The binder, an antibody Fv, covers a patch of helices and adjoining loops on a bacterial NIPSNAP domain-containing protein. All structures and outcomes here come from modelling, and none has been checked by experiment.

Target sequence: MDVQFGKLGAALEIIKEWGAEKKKSSGFAKSTGGVVYTGYIGVSAAHIVDEYVFNSLDEFEKALADMAQPQFKPFAERMAQVIIPGTQKWQIFKIIG

Starting design: VH: EVKLLESGPGLVQPSQTLSLTCTVSGFSLLLSIVSWVRQPPGKGLEWIAAIQLMGIKNYNSALKSRLSINRDTSKSQVFLKMNSLQTEDTAIYFCTRESLRGEIEYWGPGTMVTVSS VL: DIQMTQSPPSLSASLGDKVTITCQASQDIGNELAWYQQKPGKAPRQLIRYDSSRALGTPSRFSGSGSGRDFSFSISNVASEDIASYYCLQDKSLKTFGAGTKLEIK

Modelled complex:
């Protein structure tokens, strides 16, 4: 996802708070989670990656279902104020070795 | 097999609210991005809304004030609501599935919506 | 918002011709462009993704190129089954289709 000009700090703070709530009250507690990257060389510094590792796709699906709970709704709304709309992309990888 | 099927009212009057349902099968709605694309008769394609993982919602900027997208993952359904209909909203409405990288990979057959007095 | 300017709006070709359709983005979109084919009365189908990669089942006579703001789509050896409308789609921020190009065979 790409951050609006001047909004990187705000976006990272929201991700930190959202990640803490995910670990506290959802299936994300089962993840090795919350590694956050920004661009450094060859990638824009306004580009953010939020990475989680789950033991199975089923555990990830259950964690996603928990995001419908009311305590998570404000975070998505706050992120929408600092992200360039439609720049959120998703990738799922299988760890082999 | 991935399937998407639109259902809607067919004919509606100006100023009314459009409600469309997309019923999906063959994939998990929790791990999927579902979107709506419309096409006025004889005209081009217009992407209008998507609902993503985490329930993140995206809207066409010009239509955003009139649109609402929601889903019920337990029923495998996605809902589109459009307020304050005008005759220019007459179109075929397609339900689509996007890849996680945002490519439109699967299309429903579309449902025709006519806005007329 | 990213606008897509697609041209030409229509195109008439003979069987065996090579045709080229262009799209220009209002800002840099990298390679985040796809090309769609819509045959009359049917839902669209993706032919090209990431500006130049063929989608599964796309014949090799369809090709895409470009980057940044300027993109081209070509059909070599045009056949009667290629009668369709063609659309570019940017996916950098939200989604915007080009206005479309209607291909007819003389």
């Amino acid at each position: 996802m790409d951050v609006q000009f001047g909004k990187l700090g705000a976006a990272l703070e929201i991700i930190k708070e959202w990640g803490a709530e995910k670990k506290k009250s959802s299936g994300f507690a089962k993840s090795t989670g919350g590694v956050v990257y920004t661009g450094y060389i060859g990638v824009s510094a306004a580009h953010i990656v939020d990475e989680y590792v789950f033991n199975s796709l089923d555990e990830f699906e259950k964690a996603l279902a928990d995001m419908a709970q009311p305590q998570f709704k404000p975070f998505a709304e706050r992120m929408a104020q600092v992200i360039i709309p439609g720049t959120q992309k998703w990738q799922i990888f299988k760890i082999i070795g | 097999e991935v399937k998407l099927l639109e259902s809607g009212p067919g004919l509606v009057q100006p100023s009314q609210t459009l409600s469309l349902t997309c019923t999906v099968s063959g994939f998990s709605l929790l791990l999927s991005i579902v979107s709506w694309v419309r096409q006025p008769p004889g005209k081009g394609l217009e992407w209008i809304a998507a609902i993503q993982l985490m329930g993140i919602k995206n809207y066409n900027s010009a239509l955003k004030s009139r649109l609402s997208i929601n889903r019920d993952t337990s029923k495998s359904q996605v809902f589109l609501k459009m307020n304050s209909l005008q005759t220019e909203d007459t179109a075929i409405y397609f339900c689509t599935r996007e890849s996680l990288r945002g490519e439109i990979e699967y299309w429903g057959p579309g449902t025709m919506v006519t806005v007329s007095s | 918002d990213i606008q897509m300017t697609q041209s030409p709006p229509s195109l008439s070709a003979s069987l065996g011709d090579k045709v080229t359709i262009t799209c220009q983005a209002s800002q840099d979109i990298g390679n985040e462009l796809a090309w769609y084919q819509q045959k009359p009365g049917k839902a669209p189908r993706q032919l090209i993704r990431y500006d130049s990669s063929r989608a599964l089942g796309t014949p090799s006579r369809f090709s895409g190129s470009g980057s940044g703001r300027d993109f081209s789509f070509s059909i070599s050896n045009v056949a009667s089954e290629d009668i369709a409308s063609y659309y570019c789609l940017q996916d950098k921020s939200l989604k915007t289709f080009g206005a479309g190009t209607k291909l007819e065979i003389k």

Numbering is sequential within each chain. Binder residues are marked VH or VL, and all others belong to the target. Each variant is built on and compared with the baseline, the best design so far.

## Variant 1

What does VH L31Y/N58R do?

Predicted affinity decreases sharply. VH Leu31, in CDR-H1, originally rests against helical Leu57, Phe60 and Glu61, while VH Asn58 only grazes Gly86 and Gln88. Tyrosine may be too bulky, but the variant cannot be placed reliably, so the cause is uncertain.

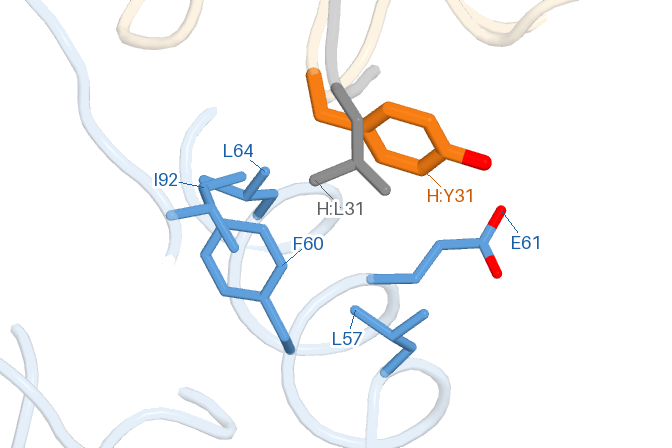
VH L31Y near target Leu57, Phe60 and Glu61, with the old side chain gray, the new one orange and target residues blue. The close-ups each come from a single predicted structure, whose polar contacts are dashed; a bond that most other predictions lack is treated as absent in the text.

## Variant 2

How does VH L53K with VL D91G fare?

It underperforms badly in silico, with no dependable binding mode. The changes put a charge where VH Leu53, in CDR-H2, meets hydrophobic Leu64 and Trp90, and remove the VL Asp91 side chain that pairs with Lys89. Either could be responsible.

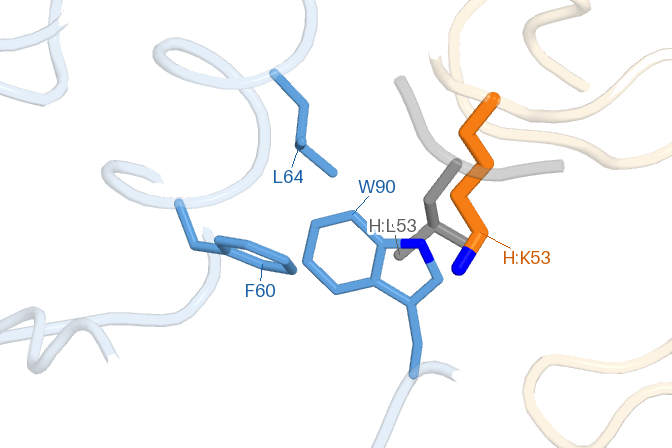
VH L53K beside target Phe60, Leu64 and Trp90.

## Variant 3

What follows from VH L100F with VL S93D?

Predicted binding is reduced. VH Phe100, in CDR-H3, keeps leucine's backbone hydrogen bond with Trp90 and its packing against Trp90 and Ile92. However, VL Asp93 lacks serine's hydrogen bond to the Pro85 backbone, and the VL Asp91 salt bridge disappears. These losses may contribute.

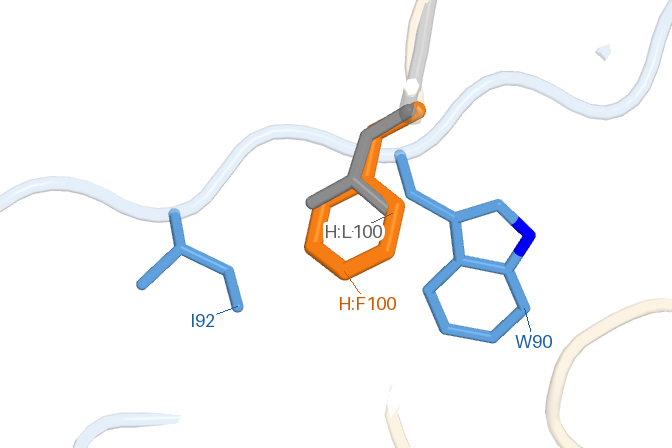
VH L100F with target Trp90 and Ile92.

## Variant 4

What happens with VL K92R/S93A, in CDR-L3?

Predicted affinity increases, making this the baseline. VL Lys92 only brushes Asp2, whereas arginine forms a salt bridge with it. VL Ala93 gives up the bond to Pro85, while the VH Arg101 backbone gains one to Lys89. The new bonds plausibly outweigh the loss.

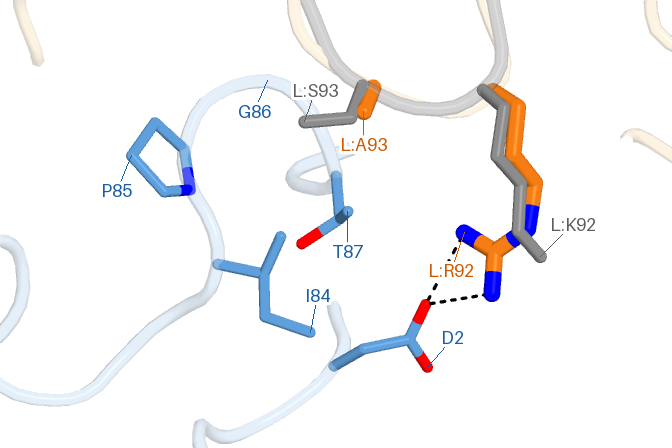
VL K92R/S93A near target Asp2, Pro85 and Gly86.

## Variant 5

How does VL D91Y compare?

It outperforms the baseline in silico and replaces it. VL Asp91, whose salt bridge is already absent in the baseline, holds Lys89 through a backbone hydrogen bond that tyrosine preserves. VH Arg101 now packs against Lys89 and VL Glu32 forms a salt bridge with it, suggesting an indirect benefit.

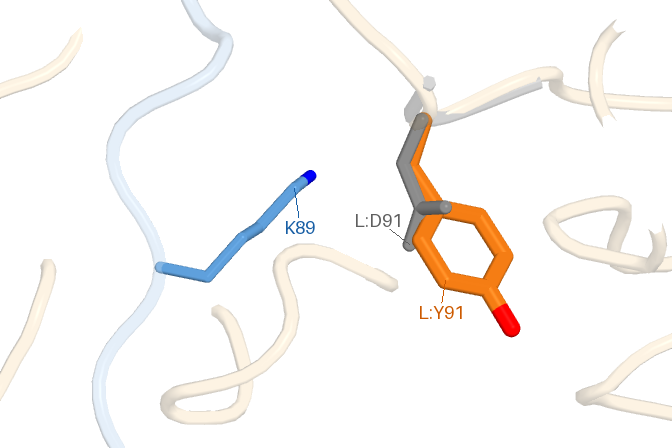
VL D91Y next to target Lys89.

## Variant 6

What is the effect of VH L100I with VL Y91E?

Predicted affinity decreases. Both positions keep their backbone bonds, and VH Ile100 adds contact with Gln91. Yet VH Arg101 loses its hold on Lys89, and VH Ser28 its hydrogen bond to Glu61, which may explain the drop.

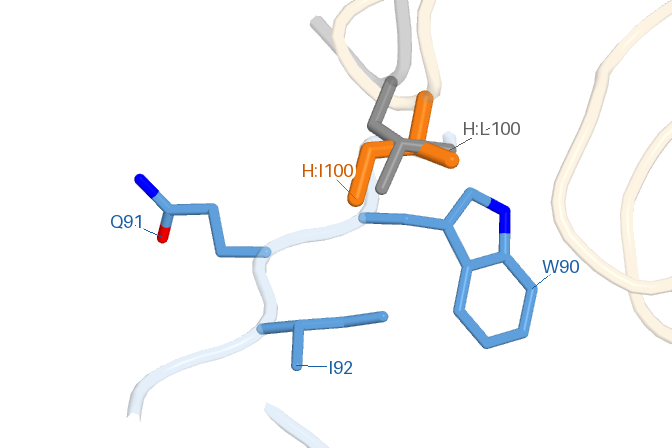
VH L100I against target Trp90, Gln91 and Ile92.

## Variant 7

Where does VH I56F, in CDR-H2, leave the design?

Predicted binding is essentially unchanged, so the baseline stands. Isoleucine skims Gln88 and Trp90, while phenylalanine lies against both and also Trp18, Ala76 and Met79. The contacts do not explain why this extra packing brings no gain.

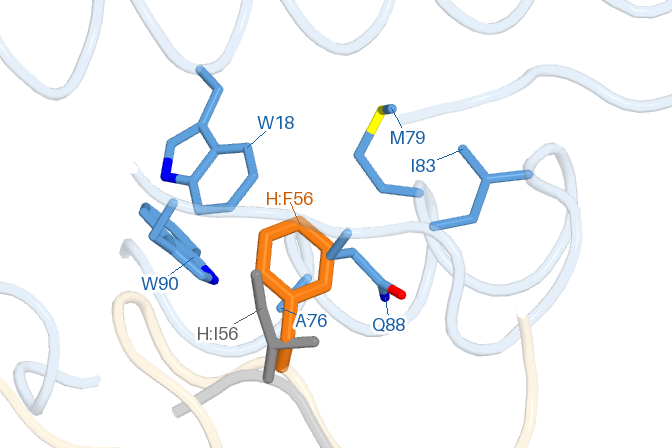
VH I56F among target Trp18, Ala76, Met79, Gln88 and Trp90.

## Variant 8

What comes of VH L100I with VL L94V?

The pair underperforms in silico. Both keep their backbone bonds and packing, VH Ile100 at Trp90 and Ile92, VL Val94 at Pro85. Despite added packing elsewhere, hydrogen bonds from VH Ser28 to Glu61 and VH Gln52 to Trp90 vanish. Branching near the backbone may shift the loops.

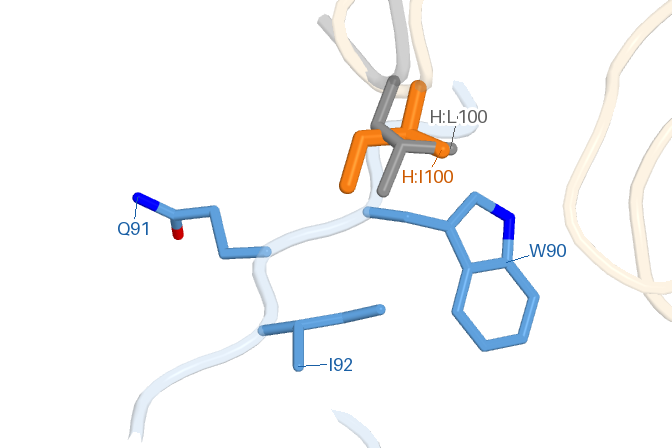
VH L100I beside target Trp90, Gln91 and Ile92.

## Variant 9

What about VH L100R with VL A93N?

Predicted binding is greatly reduced, and the model finds no trustworthy placement. Arginine probably suits the hydrophobic Trp90 and Ile92 poorly compared with leucine, although the change at VL Ala93, which hardly meets the target, cannot be excluded.

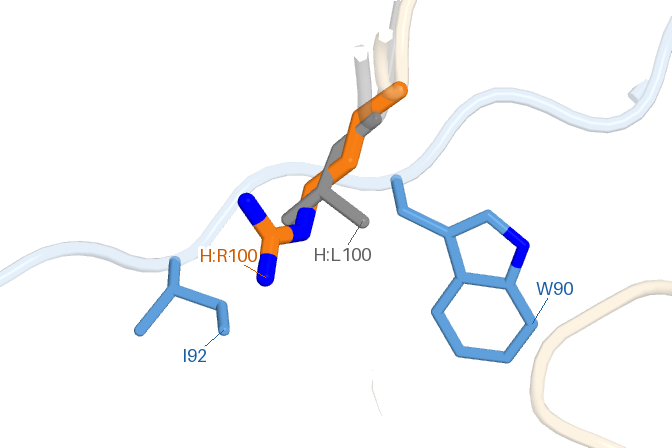
VH L100R near target Trp90 and Ile92.

## Variant 10

How does VH G55Y/K57E, in CDR-H2, perform?

Predicted binding is improved, and both changes enter the baseline. Neither original residue makes lasting contact. VH Tyr55 now leans on helical Met67 and Ala68, and the charge reversal gives VH Glu57 a salt bridge with Lys73. Either extension of the interface could help.

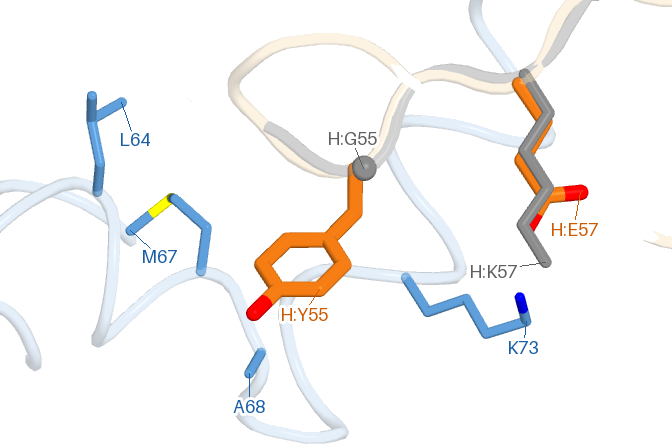
VH G55Y/K57E with target Met67, Ala68 and Lys73.

## Variant 11

What does VH L53T do?

Predicted affinity decreases. Leucine spans Leu64 and Trp90, but the shorter, more polar threonine reaches only Leu64. The VH Gln52 bond to Trp90 and the VH Ser28 bond to Glu61 also go, and new backbone contacts made by the VH Tyr55 side chain apparently cannot compensate.

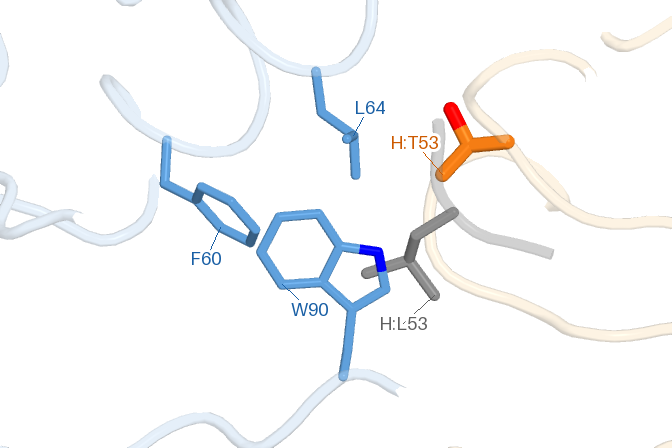
VH L53T near target Leu64 and Trp90.

## Variant 12

How does VH N58D/R101Y compare?

In silico, it underperforms. VH Asp58 remains as peripheral as asparagine. VH Tyr101 keeps the backbone bond to Lys89 and adds a hydrogen bond to Gln91, but loses arginine's packing on Lys89 and its bond to the Trp90 backbone. That trade is the likelier cause.

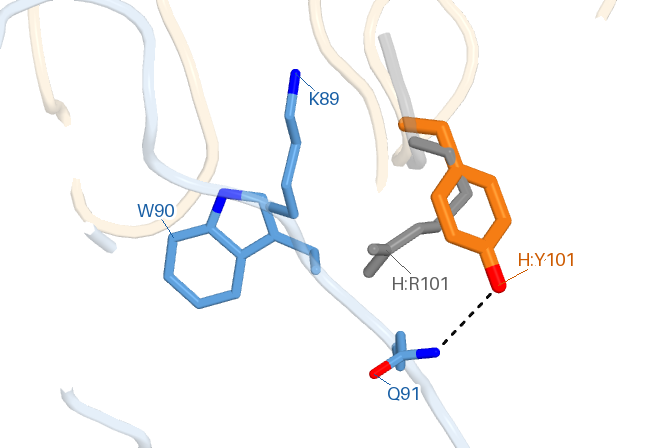
VH R101Y along target Lys89, Trp90 and Gln91.

## Variant 13

What results from VH L30S with VL A93V?

Predicted binding is reduced. VH Leu30 covers Glu61, Leu64 and Ala65, whereas serine offers just a hydrogen bond to Glu61. VL Val93 gains contact with Thr87, and the VL Leu94 backbone bond moves from Pro85 to Gly86. Lost helix packing is a plausible cost.

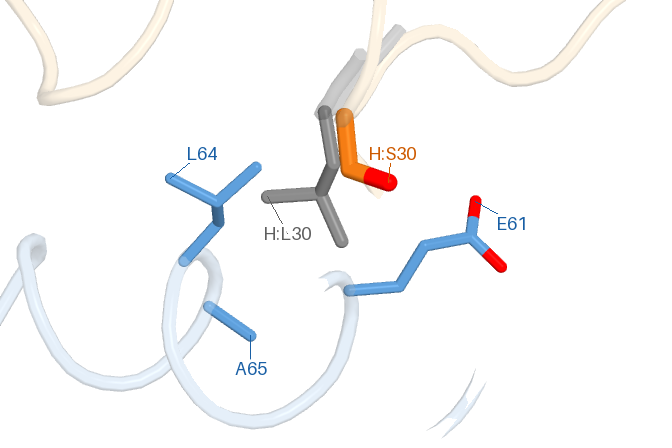
VH L30S facing target Glu61, Leu64 and Ala65.

## Variant 14

What happens with VH Q52D/M54E?

Predicted affinity increases, giving a new baseline. VH Asp52 retains glutamine's hydrogen bond to Trp90. VH Glu54 sheds methionine's contacts with Phe28, Leu64 and Met67, stays against Trp18 and Trp90, and turns contact with Lys22 into a salt bridge. VH Ile56 also settles against Trp18, Ala76 and Met79. Charge pairing and repacking may both contribute.

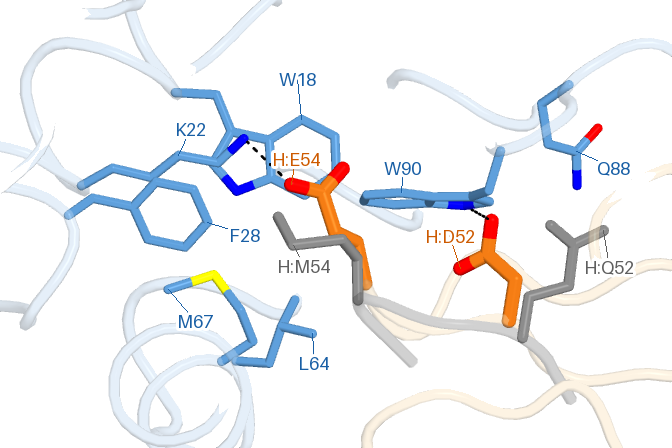
VH Q52D/M54E near target Trp18, Lys22 and Trp90.

## Variant 15

How does VH D52E/E54Q fare?

Predicted binding is about the same, and the baseline stays. VH Glu52 bonds to Gln88 as well as Trp90, while VH Asn58 loses its bond to Gln88. VH Gln54 replaces the Lys22 salt bridge with a hydrogen bond, suggesting that a neutral polar partner can serve here.

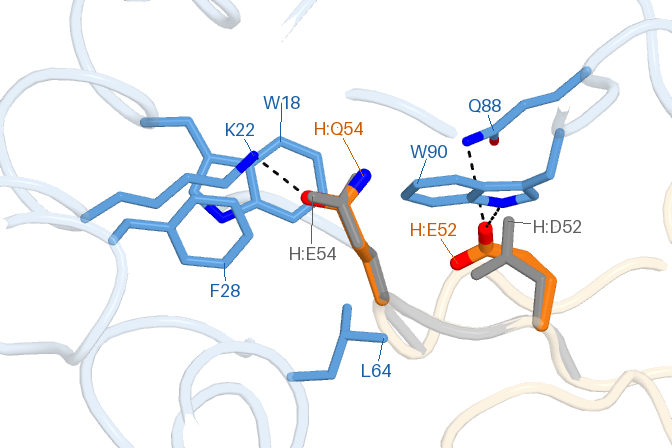
VH D52E/E54Q near target Lys22, Gln88 and Trp90.

## The resulting design

Variant 14 is the best overall and far outperforms the starting design in silico. It carries VH Q52D/M54E/G55Y/K57E and VL D91Y/K92R/S93A.

Final design: VH: EVKLLESGPGLVQPSQTLSLTCTVSGFSLLLSIVSWVRQPPGKGLEWIAAIDLEYIENYNSALKSRLSINRDTSKSQVFLKMNSLQTEDTAIYFCTRESLRGEIEYWGPGTMVTVSS VL: DIQMTQSPPSLSASLGDKVTITCQASQDIGNELAWYQQKPGKAPRQLIRYDSSRALGTPSRFSGSGSGRDFSFSISNVASEDIASYYCLQYRALKTFGAGTKLEIK

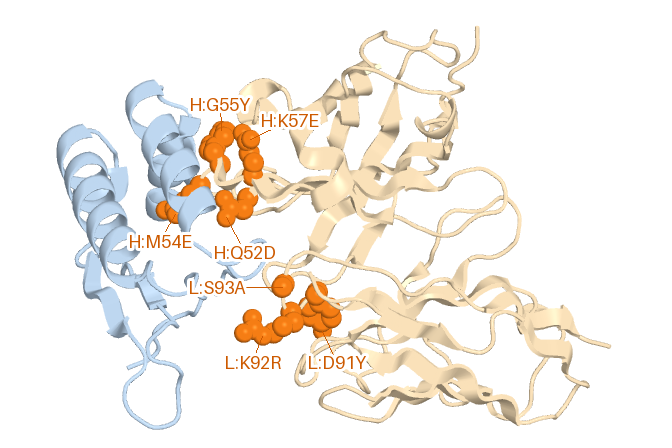
The whole final complex, with the target pale blue, the binder pale orange and side chains that differ from the start as orange spheres.

## What the target wants

The predictions favor a hydrophobic center, with leucines at VH 30 and 31 on the helix around Glu61, at VH 53 between Leu64 and Trp90, and at VH 100 against Trp90 and Ile92. Backbone hydrogen bonds from VH 100 and 101 and VL 91 and 94 secure the target stretch from Pro85 to Trp90.

Around that center, they favor arginine at VH 101 along Lys89 and Trp90, arginine at VL 92 facing Asp2, and tyrosine at VL 91. Acidic or amide side chains suit VH 52 and 54, facing Trp90 and Lys22 respectively. VH Tyr55 adds helix packing and arrives together with VH Glu57, whose salt bridge does not persist in the final model.

The models argue against shrinking the central leucines or making them charged, although only VH L53T isolates such an effect. Extra bulk at VH 56 brings no predicted benefit.